Researcher: How can a binder cover exposed hydrophobic side chains while also accommodating the charges and backbone groups around them? That is the problem at this site on a DUF306 domain-containing protein from Hydrogenovibrio.

The target sequence is: MLSMLSIAWLSACQFSPATSEAHAAELPEIHAPDEQMEKHLASHLWQLTAFFGQNIPTTGTTNLNFMPQNKSISGSAGCNRYFGSYTLHQDKLSFSQLGSTKMMCMDMTEEDAFFKRIGQVTRFKLNDDILTLFDRDMPVMQFTAQAKSNSH

The starting nanobody is: EVQLVESGGGLVQPGGSLRLSCAASGFTFSSSYMSWVRQAPGKGLEWIGRILTDGSTNYNPSLKSLVTISRDNSKNTLYLQMNSLRAEDTATYYCAKVTVKKVGSILIDDLDYWGQGTTVTVSS

Predicted structure:
Amino acid sequence: MLSMLSIAWLSACQFSPATSEAHAAELPEIHAPDEQMEKHLASHLWQLTAFFGQNIPTTGTTNLNFMPQNKSISGSAGCNRYFGSYTLHQDKLSFSQLGSTKMMCMDMTEEDAFFKRIGQVTRFKLNDDILTLFDRDMPVMQFTAQAKSNSH
Amino acid sequence: EVQLVESGGGLVQPGGSLRLSCAASGFTFSSSYMSWVRQAPGKGLEWIGRILTDGSTNYNPSLKSLVTISRDNSKNTLYLQMNSLRAEDTATYYCAKVTVKKVGSILIDDLDYWGQGTTVTVSS
């Protein structure tokens, strides 16, 4: 039985299922899923593409950038620039300490909706190039990844 | 007529210290919340902290051990003391006059006015 031989080898590799655990305890600072997730979030500029629950148009000018070094966010919200702080643990995400420039835009609807909803966020889901933000189980905003522009 | 003028930037070596100043005019400085923000090359705005009218402060937790914000209401001047500077602290530093705005359930610091900035370069 050819498959039995393959399984045996697989077994020999996988069972040692205990092997990986034996060495994990000796490593200083095991990388938590949070750190890996933060790296992914920080590798893109997240372009707002949808508000959920209301028919609020998006203009492509609102975005979200994660800066894990200082647990900060930044971006544009309509015609204004904004900043804030975030906390992230597993699928939990919240924002605080928000600030913004104070320009009167031609249309404040997108900016006002963005800030209202950013304050409601308690969770996120990340699927490849799509970031979805939630108020508990209710999706509130969706972003699509874009390459961070330029060298710096 | 509100003016905020930052000064004190320049070249400093890693591990060094620098004090930035912000001269304010055109408003009642002693009745205003004030803030420092920065922007590193190619990065977005980053909040450093704010100072209330009574001198109490709130800081970005990641920067709290490196910075101190103070004010002198008699001189209409805001200060930022920075210590143990690193290459990643290279940025343009701005002071801002702040008004707090409520949007839904969240409070936002509106930067009513901010200066042209002063550039700090941390390099060996």

Modeller: All structures and binding outcomes here are computed, with nothing measured in a lab. Numbering runs sequentially along each chain, without an antibody scheme. Initially, the binder's framework residues V37, L45 and W47 gather around target F83. Its CDR3 loop pairs with the backbone of target L98 and S100 and reaches the helix carrying target F115, K116 and G119.

Researcher: Does the binder replacement K101Y help or harm?

Modeller: It harms predicted binding. This CDR3 lysine only grazes target E111, which does little to explain the loss. With tyrosine there is no reliable pose to interpret, and the starting design remains the parent sequence.

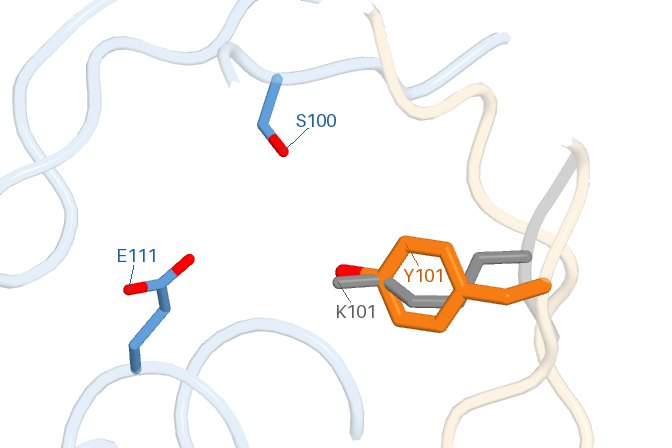
K101Y near target S100 and E111, with the old side chain gray, the new one orange and target residues blue. These views use one predicted model apiece and draw its polar contacts as dashes; the text follows the consensus of the predictions, so the two can differ.

Researcher: Do I106Y, D109I, D110F and L111F, together in CDR3, leave binding intact?

Modeller: No, they are predicted to impair it severely. In the parent sequence, I106 rests against target L98 and G119, D110 against target K102, and L111 against target F83 and S100, while D109 and L111 supply backbone hydrogen bonds. The variant cannot be placed confidently. Added bulk may be responsible, but no single replacement can be blamed.

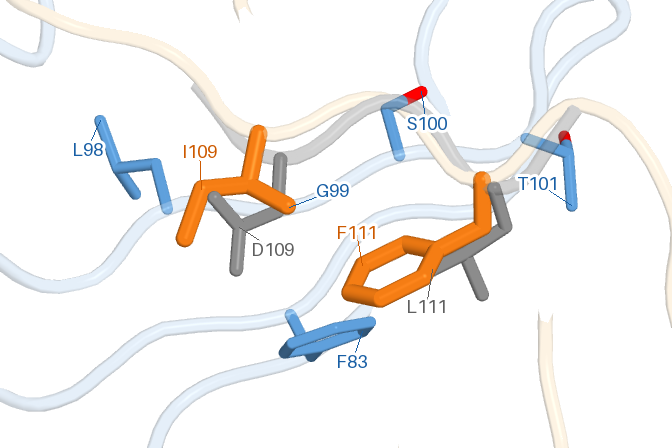
L111F and D109I with target F83, L98, G99, S100 and T101.

Researcher: Would you tag the I108M variant better, worse or a tie?

Modeller: Better, by a large predicted margin. Isoleucine at this CDR3 position contacts target L98, G99 and F115. Methionine keeps those partners and adds target S100, suggesting that a longer, unbranched hydrophobic chain fits better between loop and helix. I108M enters the parent sequence.

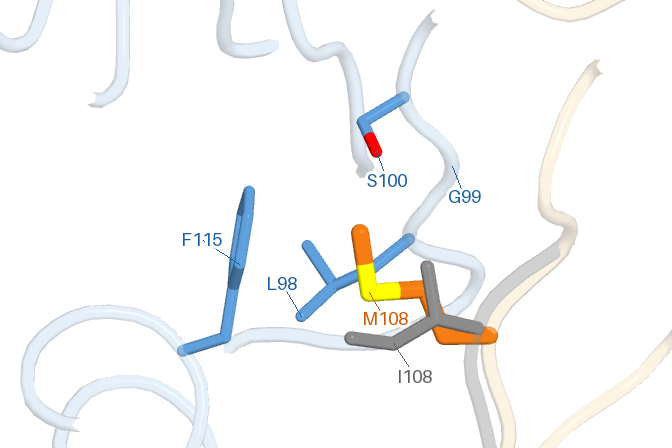
I108M with target L98, G99, S100 and F115.

Researcher: Is there any binding benefit from D110F alone?

Modeller: Yes, a predicted benefit, and it is kept. Aspartate lies against target K102, whereas phenylalanine covers target S100 too. The ring plausibly suits the hydrocarbon part of the lysine. Binder P61 also gains contact with target Q97, although binder M108 and L111 stop packing against target S100, and L111 loses a backbone hydrogen bond to target K102.

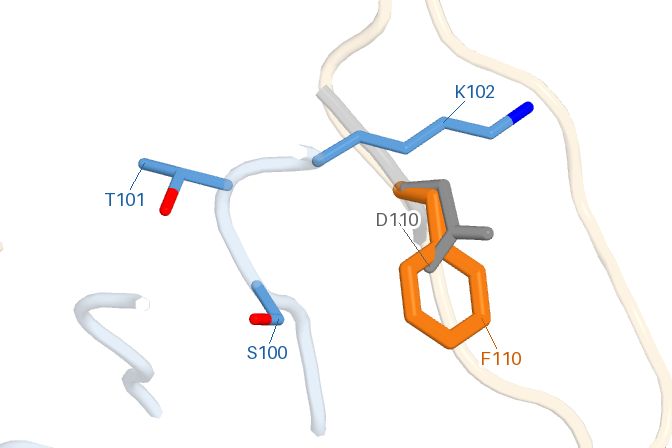
D110F with target S100, T101 and K102.

Researcher: Can the L111V variant out-bind the parent sequence?

Modeller: No, it is predicted to fall far short. Both residues touch target F83 and bond to the backbone of target S100, while binder P61 loses target Q97. The shorter valine may fill the space less well, but the contacts do not explain so large a drop.

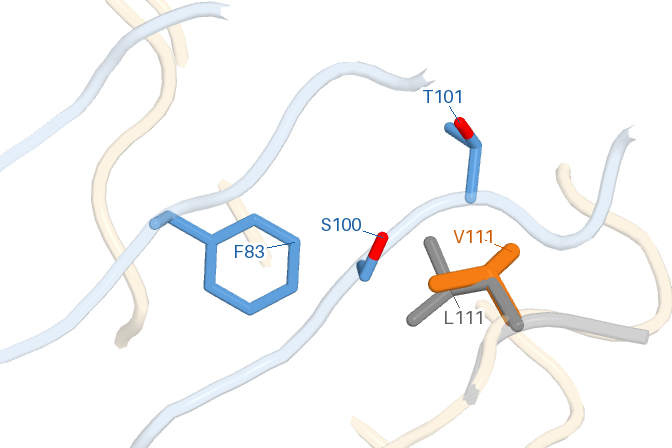
L111V with target F83, S100 and T101.

Researcher: Tell me plainly whether D109S helps or harms.

Modeller: It harms modelled binding, so aspartate stays. Serine preserves the backbone hydrogen bonds to target L98 and S100. In the framework, N60 gains a hydrogen bond to target S72 and P61 loses target Q97. The cause is unclear, but keeping the backbone pairing evidently does not make side chains interchangeable.

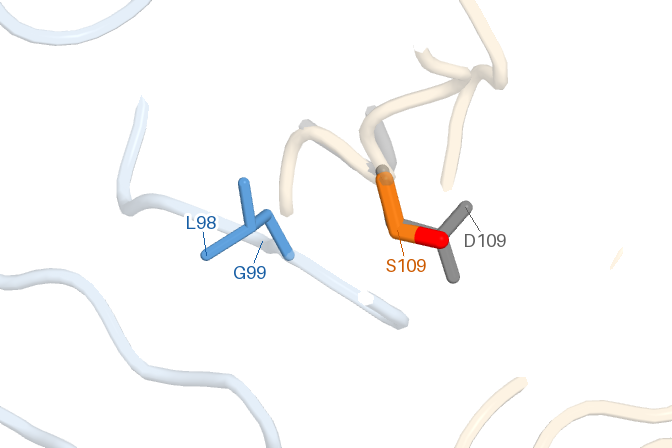
D109S with target L98 and G99.

Researcher: Does I106V leave binding intact?

Modeller: Yes, predicted binding is essentially untouched, and the parent sequence stands. The smaller CDR3 side chain keeps target G119 but gives up target L98, suggesting some tolerance here. Binder P61 loses target Q97 again, so that loss alone is a poor explanation for the preceding drops.

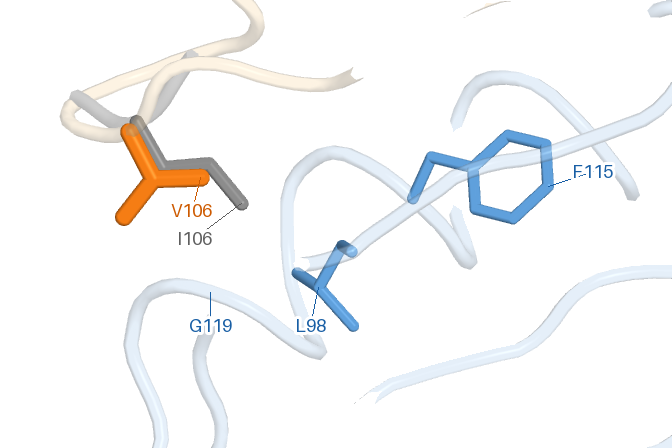
I106V with target L98, F115 and G119.

Researcher: Is the V103E variant better, worse or tied?

Modeller: Far worse in the prediction. This CDR3 valine nestles against target F115 and K116, which glutamate hardly touches. Despite the nearby lysine, a carboxylate probably suits this aromatic and aliphatic surface poorly. A new hydrogen bond from binder S105 to the backbone of target G119 does not compensate.

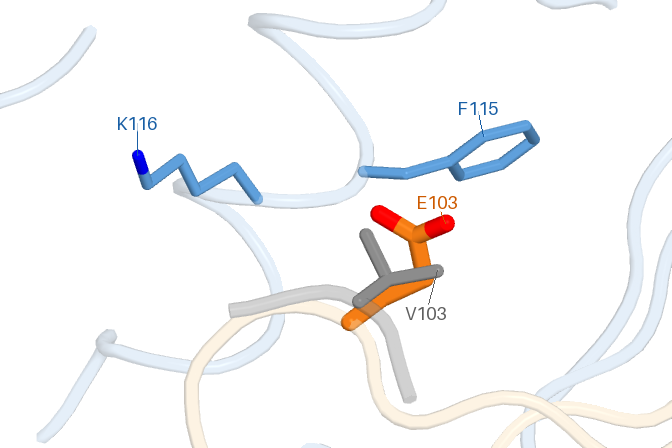
V103E with target F115 and K116.

Researcher: Any benefit from the shorter acid, V103D?

Modeller: None, it is a large predicted liability. Aspartate likewise only skims target F115 and K116. Both acids lose valine's packing, which suggests that the position needs nonpolar surface. Neither is kept.

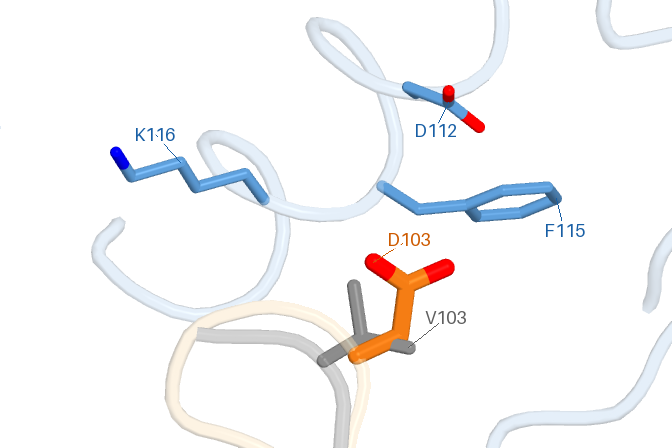
V103D with target D112, F115 and K116.

Researcher: Can a variant combining V103M, S105N, I106V and L111V out-bind the parent sequence?

Modeller: Yes, it is predicted to, and all four are carried forward. M103 retains packing with target F115 and K116. N105 makes a backbone hydrogen bond with target G119, which serine only brushes. V106 holds target L98 but not G119, and V111 keeps its backbone bond to target S100 while leaving target F83.

The pose also shifts. Framework K43 meets target Q69 and N70, and framework N60 meets target Q97, while contacts with target R81 and binder E46's hydrogen bond to target N70 disappear. That shift may explain why L111V is tolerated here, but no replacement can take individual credit.

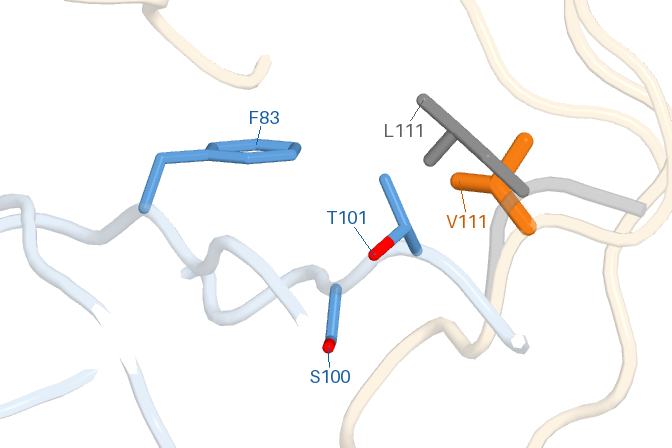
L111V in the combined variant, with target F83, S100 and T101.

Researcher: Do N58S, V106Y, D109I and V111F together help or harm?

Modeller: They greatly harm predicted binding and are dropped. Position 58, in CDR2, has no stable contact either way. Y106 keeps target L98, adding target G119 and a hydrogen bond to the backbone of target F115. I109 retains the backbone pairing, and F111 reaches target F83. The pose shifts, trading the new framework contacts for the earlier ones. These contacts do not single out a cause.

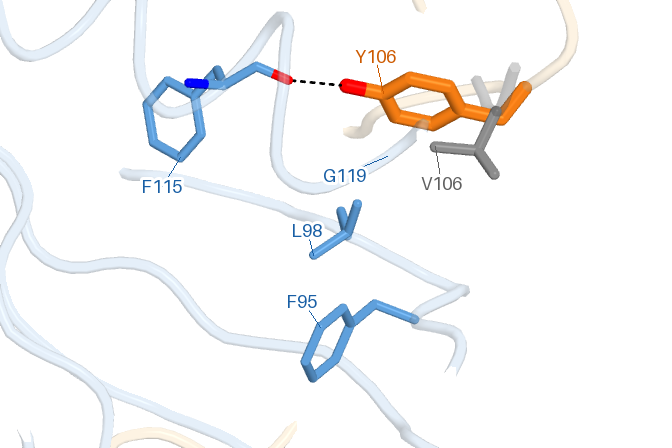
V106Y with target F95, L98, F115 and G119.

Researcher: Is binding preserved with G104E?

Modeller: No, it is predicted to weaken, so glycine stays. Glutamate packs against target K116, G119 and Q120, which glycine scarcely reaches, and binder N105 gains another hydrogen bond to target G119. Those gains leave the result unexplained. Perhaps CDR3 needs glycine's backbone freedom here.

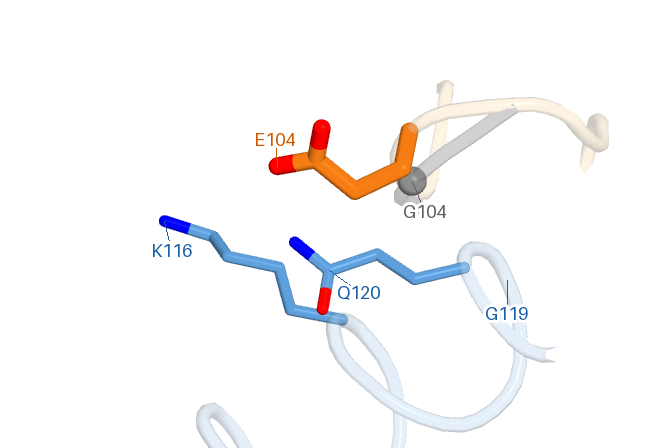
G104E with target K116, G119 and Q120.

Researcher: Better, worse or a tie for M103L, V106S, L107F and F110L together?

Modeller: Worse, as modelled, and none is kept. L103 retains target F115 but loses K116. Neither S106 nor F107 makes a lasting contact, whereas V106 packs against target L98 and L107 grazes it. L110 keeps target K102 but loses the ring's contacts with target S100 and F115. Binder N105 also loses its backbone bond to target G119. These losses probably outweigh a new salt bridge from binder K101 to target D112.

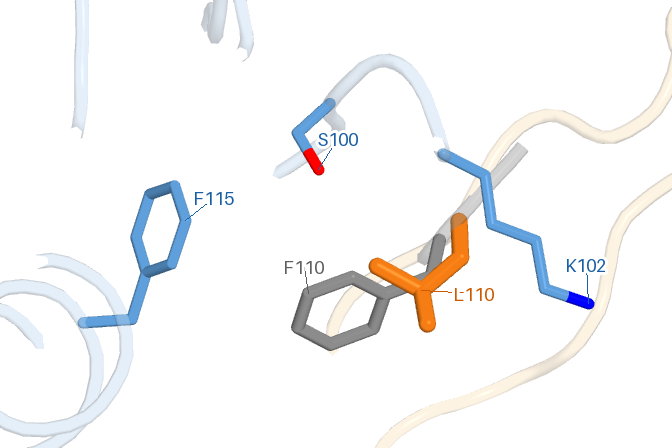
F110L with target S100, K102 and F115.

Researcher: Any binding benefit from M103E, N105Y, D109S and F110T?

Modeller: None, the set is a large predicted liability. In a shifted pose, Y105 adds packing with target Q120, T122 and D135 and hydrogen bonds to target D135 and R136, while S109 keeps the backbone pairing. However, E103 loses target K116, and T110 loses target S100 and F115. The drop is consistent with the earlier single replacements at 103 and 109, though each share is unknown. The parent sequence stands.

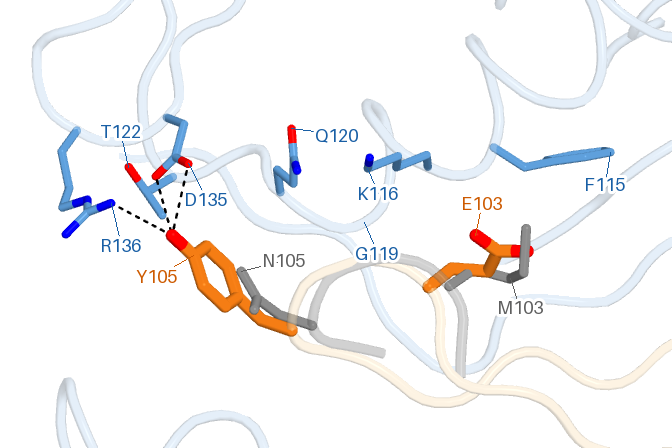
N105Y and M103E with target F115, K116, G119, Q120, T122, D135 and R136, the old binder laid onto the new pose.

Researcher: Can the M108E variant out-bind the parent sequence?

Modeller: No, its predicted binding falls far short. Methionine sits among target L98, G99, S100 and F115, while the glutamate variant has no dependable pose. Burying a charge in that largely nonpolar space is probably costly.

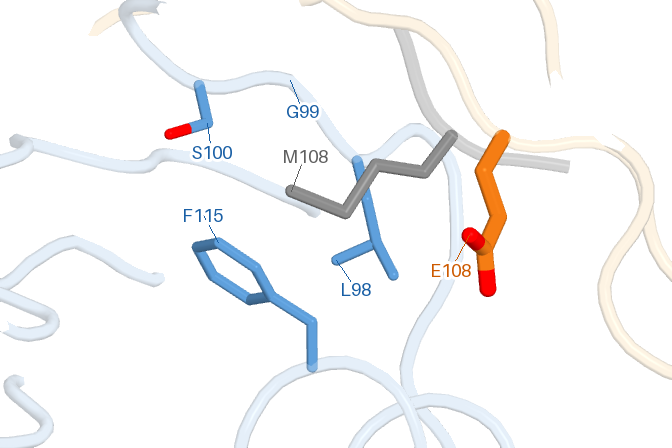
M108E with target L98, G99, S100 and F115, the variant laid onto the earlier design's pose.

Researcher: Which design is best overall?

Modeller: The one carrying V103M, S105N, I106V, I108M, D110F and L111V. Its interface is confidently modelled, and it is predicted to bind far better than the starting nanobody.

Its sequence is: EVQLVESGGGLVQPGGSLRLSCAASGFTFSSSYMSWVRQAPGKGLEWIGRILTDGSTNYNPSLKSLVTISRDNSKNTLYLQMNSLRAEDTATYYCAKVTVKKMGNVLMDFVDYWGQGTTVTVSS

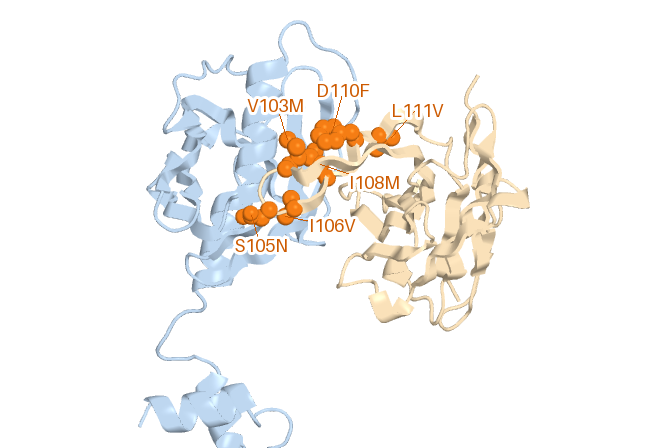
The final complex, with the target pale blue, the binder pale orange and side chains that differ from the start as orange spheres.

Researcher: What does this target want from a binder?

Modeller: The predictions favor a CDR3 that pairs with the backbone of target L98 and S100 through binder positions 109 and 111, with hydrophobic side chains alongside. The clearest preferences are methionine at 108, between target L98 and F115, and phenylalanine at 110, against target K102. Binder position 103 suits valine or methionine against target F115 and K116, and 106 accepts isoleucine or valine. Framework V37, L45 and W114 cover target F83, and binder D112 forms a salt bridge with target K102, though no variant tests those positions.

In the binder, the predictions also favor keeping K101, G104 and D109, and avoiding acids at 103 and glutamate at 108. Valine at 111 fares well only with its accompanying replacements. Extra contacts alone are a poor guide, since several variants gain them and are still expected to bind less well.